The target is an SRPBCC family protein from Alphaproteobacteria.

Target sequence: MKGAIMDVEVSVIIPFAAEKVWTLVGGFNLLPAISSGCVTSTLEDGGRVRVLTNKDGSILWERMLSFDDAARQLSYLITDSKGFSSAYDVGYIGTVKVCEKDKHTAIFLYKGDFEPTPGTTVEAARAAVNAFAQDCAKGIERVLQRLEKR

Starting minibinder sequence: SKPRAVILIFEDDDGKISFDAVPYDEFRKKYIDGDGKLNPRALPSNVIALIIIFDDNEDEVVNLR

All structures and outcomes here are computed predictions, and no binding has been measured.

In step 1, the binder bearing Asp59Gln and Asn63Asp is predicted to engage the target far less tightly than its parent, the starting design. In the parent's fourth strand, Asp59 forms salt bridges with target Arg142 and Arg146, and Asn63 hydrogen-bonds to target Arg150. The variant cannot be placed reliably, so its own contacts are unknown.

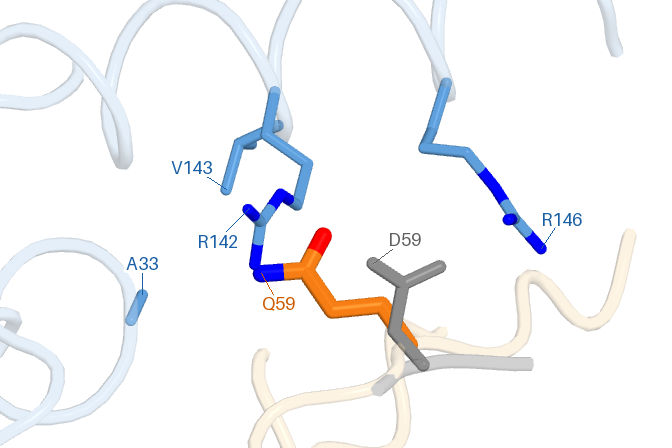
Asp59Gln near target Arg142 and Arg146, with the old side chain gray, the new one orange and target residues blue. These views use one predicted model apiece and draw its polar contacts as dashes; the text follows the consensus of the predictions, so the two can differ.

In step 2, Ile48Tyr, Asp55Glu and Asp56Glu together sharply decrease predicted affinity. Binder Ile48 rests against target Arg150, while in a binder loop Asp55 makes a backbone hydrogen bond with target Lys55, which Asp56 only grazes. All three replacements are larger, but without a dependable model, crowding is only a guess.

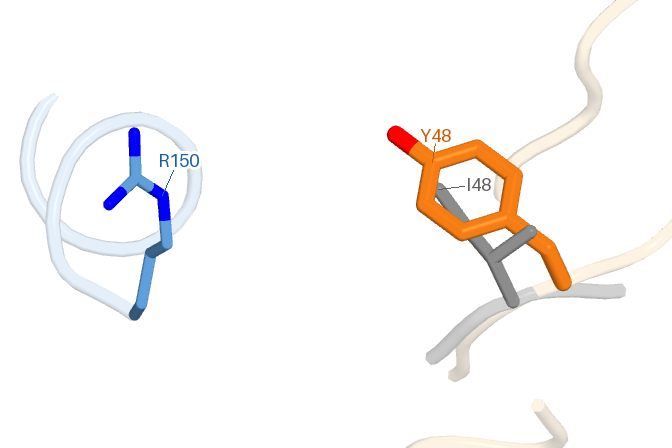
Ile48Tyr beside target Arg150.

Step 3 brings Arg4Asn and Asp59Ile: a much worse binder, by prediction. Arg4, in the first strand, hydrogen-bonds to the backbone of target Pro32 and Cys38; the shorter Asn4 keeps only the contact with target Val39. Ile59 still meets target Arg146, adding a backbone hydrogen bond, but cannot form salt bridges. Contacts gained elsewhere apparently do not compensate.

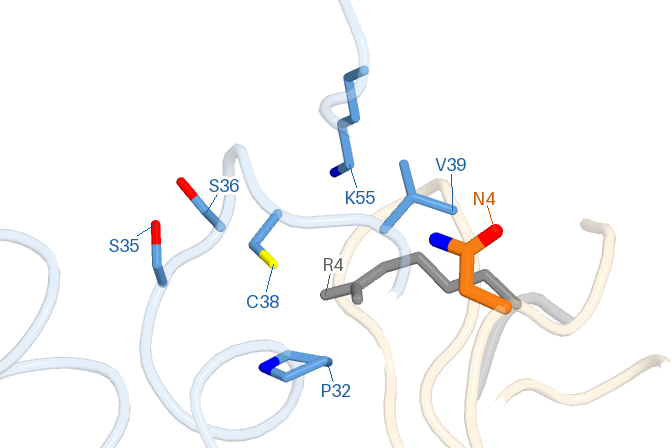
Arg4Asn near target Pro32, Cys38 and Val39.

In step 4, the form with Ile53Val, Asp59Glu and Arg65Asn is expected to perform far worse than the parent. Valine shortens the side chain touching target Ala33, glutamate keeps the charge facing the target arginines, and asparagine removes a positive charge near target Arg150. These look mild or even helpful, yet no trustworthy arrangement emerges.

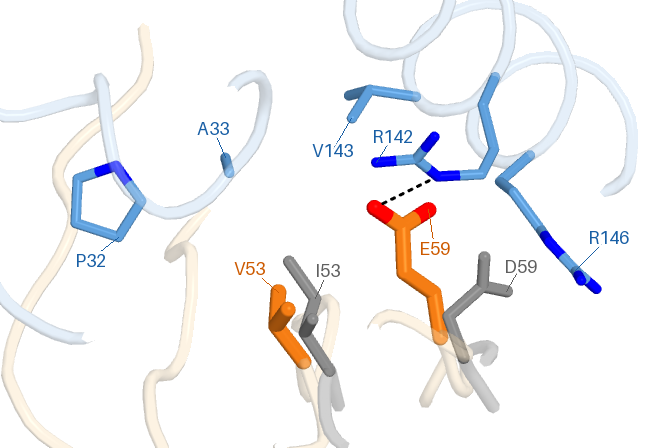
Asp59Glu and Ile53Val with target Ala33, Arg142 and Arg146.

In step 5, following Arg4Asn, Ile17Tyr and Ile53Gln, the modelled complex is much less stable. The isoleucines contact target Leu147 and Ala33, respectively, and both give way to more polar residues. The variant's position is uncertain, but losing the reach of Arg4 while disturbing hydrophobic contacts could be costly.

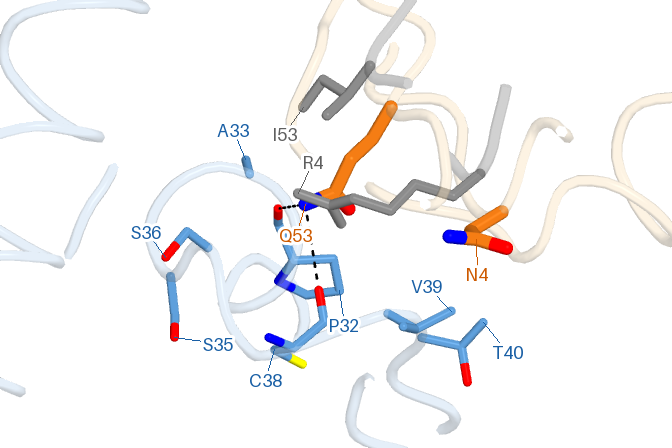
Arg4Asn and Ile53Gln with target Pro32, Ala33 and Cys38.

In step 6, according to the model, Arg4Tyr with Ile51Leu greatly decreases binding. Tyrosine lacks the guanidinium group that suits backbone carbonyls, and leucine reshapes a third-strand side chain lying against target Val143 and Arg146. With no reliable placement, either could be responsible.

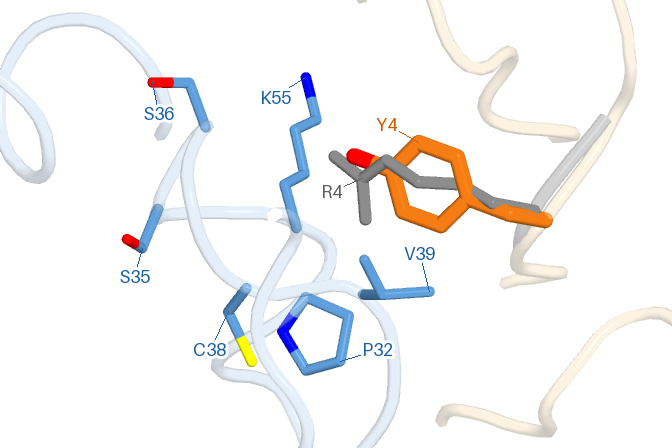
Arg4Tyr near target Pro32, Cys38 and Val39.

In step 7, the binder bearing Asp20Leu and Ile51Phe is predicted to hold the target far less tightly than the parent. Binder position 20 merely brushes target Leu30, before and after. Phe51 keeps target Val143 and Arg146 and adds Leu147, while binder Ile48 gains a backbone hydrogen bond with target Arg150. These added contacts leave the decline unexplained.

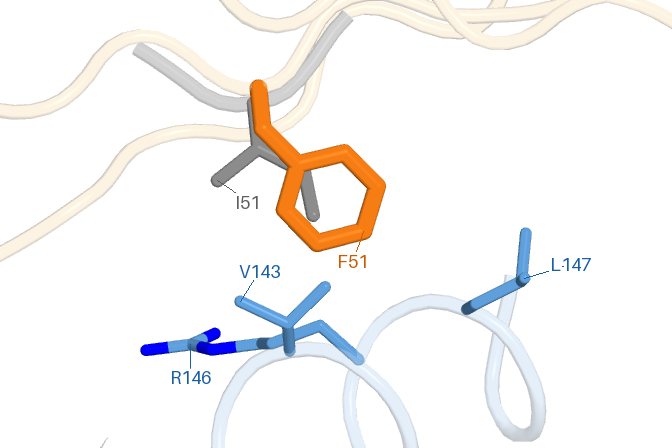
Ile51Phe against target Val143, Arg146 and Leu147.

In step 8, Arg4Asp, Ile7Asn and Arg65Pro together steeply lower predicted affinity. Aspartate cannot donate the hydrogen bonds of Arg4, asparagine puts a polar group where Ile7 meets target Ala33 and Val143, and proline removes the terminal arginine near target Arg150. The first two are plausible liabilities, though the model offers no credible complex to check.

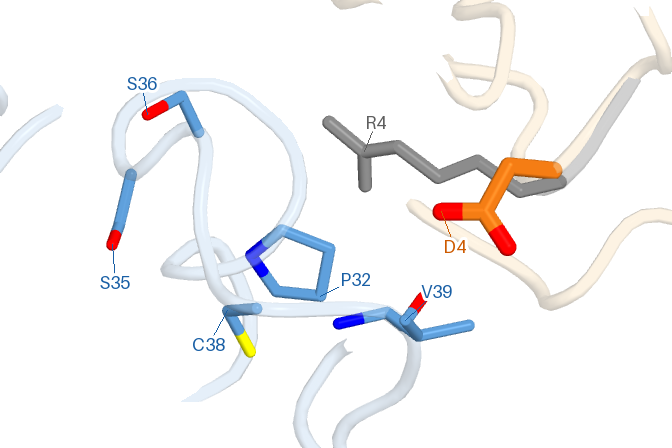
Arg4Asp, overlaid on the parent's pose, near target Pro32, Cys38 and Val39.

Step 9 brings Ile7Leu, Asp59Gln and Glu60Asp: a better binder, by prediction. Leu7 keeps the hydrophobic contacts with target Ala33 and Val143. Gln59 gives up the salt bridges but lies against both target Arg142 and Arg146, and position 60 has no consistent contact in either form. Binder Ile51 gains target Leu147, while binder Asn57 loses its hydrogen bond to target Ser36, and binder Arg4 now sits near the like charge of target Lys55. No single substitution can be credited, but the salt bridges appear dispensable in this setting. All three carry forward into the new parent.

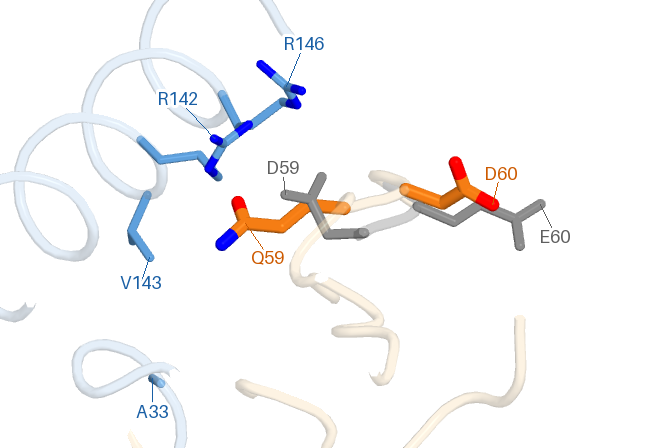
Asp59Gln and Glu60Asp with target Arg142 and Arg146.

In step 10, the form with Ile9Thr, Asp20Ser and Gln59Asn is expected to perform worse than the parent. Thr9 still touches target Leu147, and Ser20 stays marginal. Asn59 adds hydrogen bonds to target Arg146, and binder Asp60 gains a salt bridge with it, but binder Ile48 and Ala49 lose target Arg150. The new polar bonds may not repay a thinner hydrophobic contact.

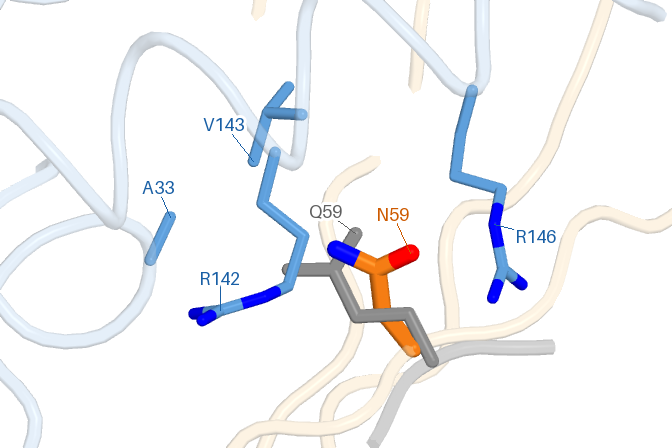
Gln59Asn beside target Arg142 and Arg146.

In step 11, following Leu7Ile, Phe19Leu and Ile48Phe, the modelled complex is far less stable. Phe19, in the second strand, spans target Thr23, Leu24, Leu30 and Leu147, a patch that leucine may cover less well. Position 7 reverts, and position 48 gains bulk beside target Arg150. The variant's placement is too uncertain to separate these effects.

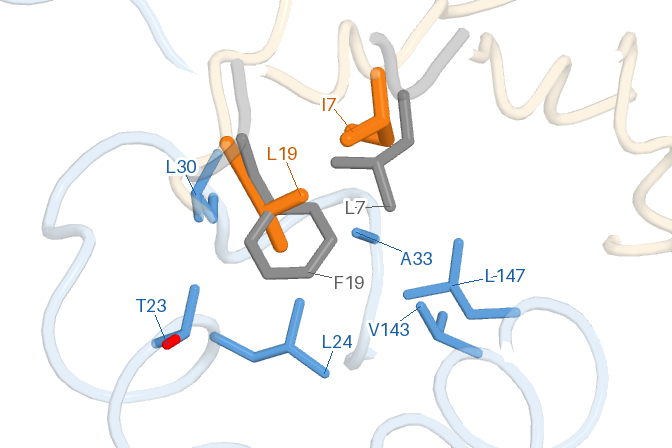
Phe19Leu and Leu7Ile with target Leu24, Leu30, Ala33, Val143 and Leu147.

In step 12, according to the model, Ile9Phe, Phe19Ala and Asp20Trp decrease binding. Ala19 retains only target Leu30. Phe9 reaches target Leu24 as well as Leu147, and Trp20 meets target Asn29 and Leu43, so the new rings may partly replace the old one. Binder Asn63 also loses its hydrogen bond to target Arg150.

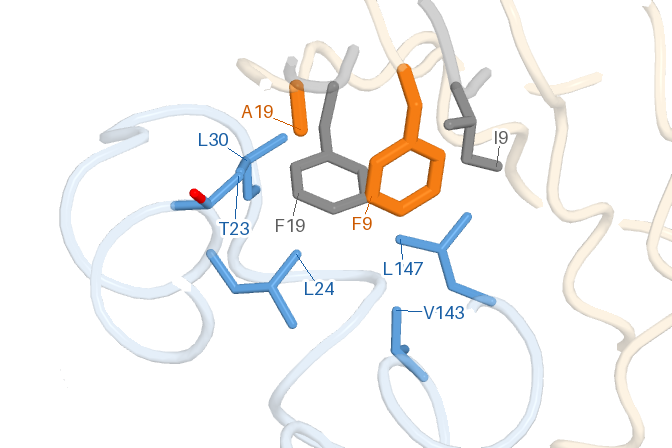
Phe19Ala and Ile9Phe with target Thr23, Leu24, Leu30 and Leu147.

In step 13, the binder bearing Ile9Trp, Val61Asp and Asn63Tyr is predicted to engage the target much less tightly than the parent. Tryptophan adds bulk where Ile9 meets target Leu147, aspartate replaces a nonpolar contact with target Arg146, and tyrosine displaces the amide bonded to target Arg150. No dependable model shows which matters most.

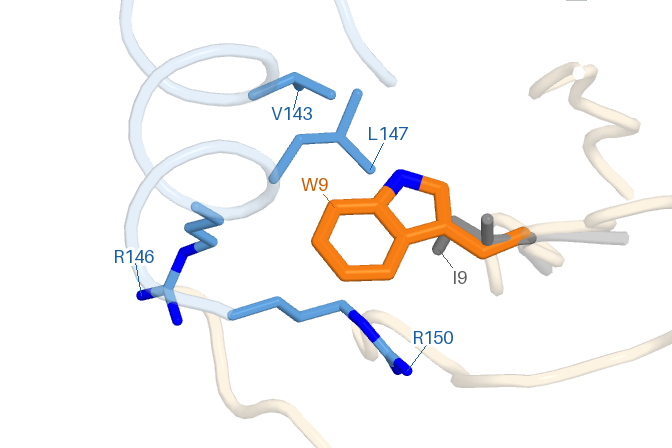
Ile9Trp near target Val143, Arg146, Leu147 and Arg150.

In step 14, Leu7Phe with Arg65Pro greatly reduces predicted affinity. Arg65 only skims target Arg150, whereas Leu7 sits against target Ala33 and Val143, where a ring may not fit. That remains tentative, since the variant cannot be positioned with confidence and proline could itself disturb the binder.

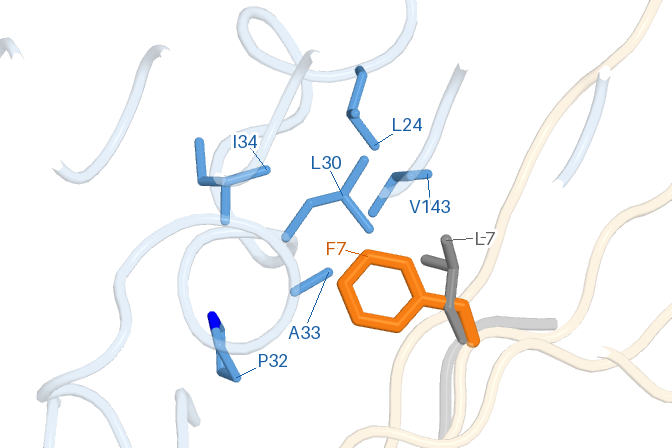
Leu7Phe, overlaid on the parent's pose, near target Leu30, Ala33 and Val143.

Step 15 brings Ala5Val and Val61Leu: a better binder, by prediction. Ala5 scarcely reaches target Pro32, while Val5 makes proper contact. Leu61 keeps target Arg146 and extends to Arg150, plausibly using the hydrocarbon stems of these arginines. Binder Ile51 also meets target Arg146, though binder Ala49 loses target Arg150. The modest enlargements seem to fill spare room, and both are kept in the new parent.

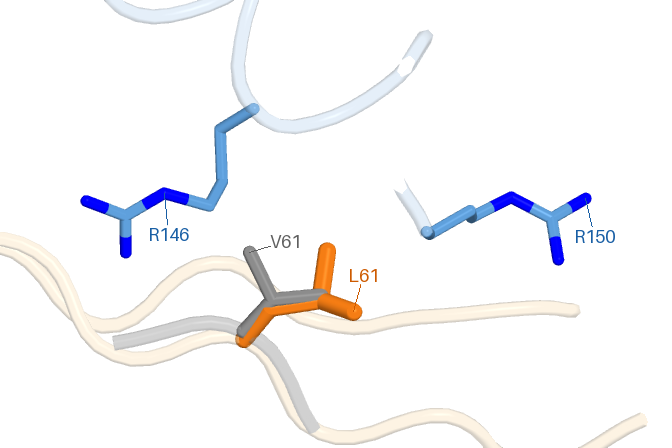
Val61Leu against target Arg146 and Arg150.

In step 16, the form with Ala42Lys, Asn63Asp and Arg65Lys is expected to perform about on a par with the parent. Asp63 trades a hydrogen bond to target Arg150 for a salt bridge and close contact. Binder loop position 42 has no lasting contact, and position 65 stays peripheral. Aspartate at 63, like glutamine at 59, is thus tolerated in a later background, despite their joint result in step 1. The parent is retained.

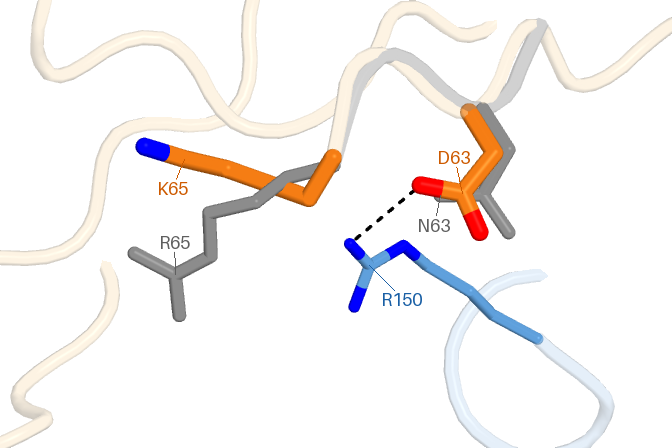
Asn63Asp and Arg65Lys beside target Arg150.

In step 17, following Val5Pro, Pro23Phe and Arg65Met, the modelled complex is much less stable. Binder Val5 touches target Pro32, binder Pro23 touches target Thr40, and Arg65 is marginal. Moving prolines into and out of strands may alter the binder's shape, but there is no reliable structure to confirm it.

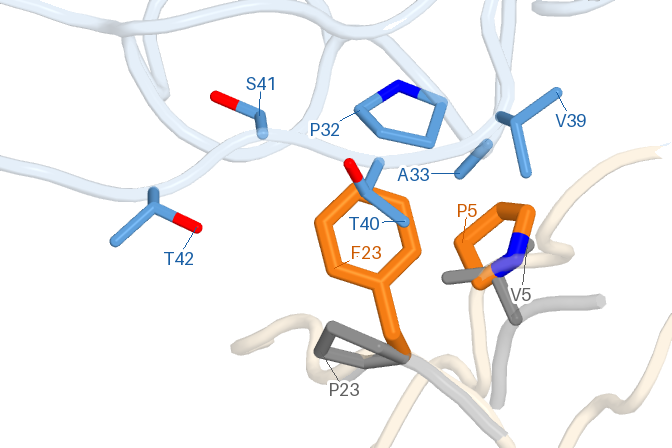
Val5Pro and Pro23Phe, overlaid on the parent's pose, near target Pro32, Val39 and Thr40.

The best design is that of step 15, carrying Ala5Val, Ile7Leu, Asp59Gln, Glu60Asp and Val61Leu. It has a confidently modelled interface and is predicted to bind far better than the start.

Final sequence: SKPRVVLLIFEDDDGKISFDAVPYDEFRKKYIDGDGKLNPRALPSNVIALIIIFDDNEQDLVNLR

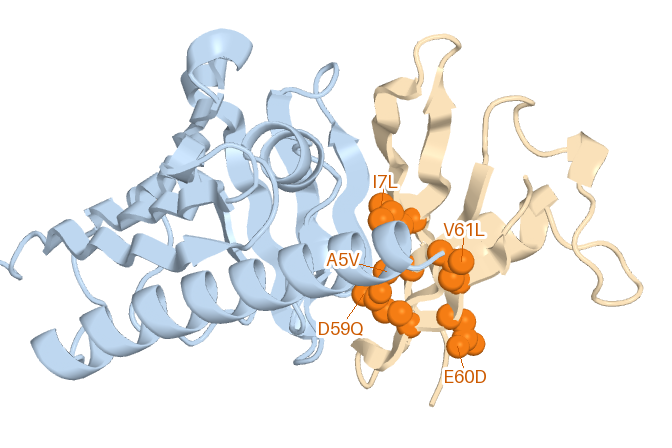
The whole final complex, with the target pale blue, the binder pale orange and side chains that differ from the start as orange spheres.

Because substitutions always come in groups, the preferences at individual positions are inferences. Against the target's helices, the predictions favor a hydrophobic binder face: Val5 on Pro32, Leu7 on Ala33 and Val143, Ile9 on Leu147, Ile53 on Ala33, and the ring of Phe19 across Thr23, Leu24, Leu30 and Leu147. They also favor binder Arg4, which reaches the backbone of target Pro32 and Cys38; every variant replacing it fares far worse.

Along target Arg142, Arg146 and Arg150, the predictions favor close side-chain contact without requiring opposite charge: binder Ile51, Gln59 and Leu61, with asparagine or aspartate at 63. They disfavor variants with aromatic bulk at binder positions 7, 9, 48 or 51, polar residues at 7, 9 or 53, a smaller residue at 19, or new prolines. Extra contacts alone do not guarantee better predicted binding.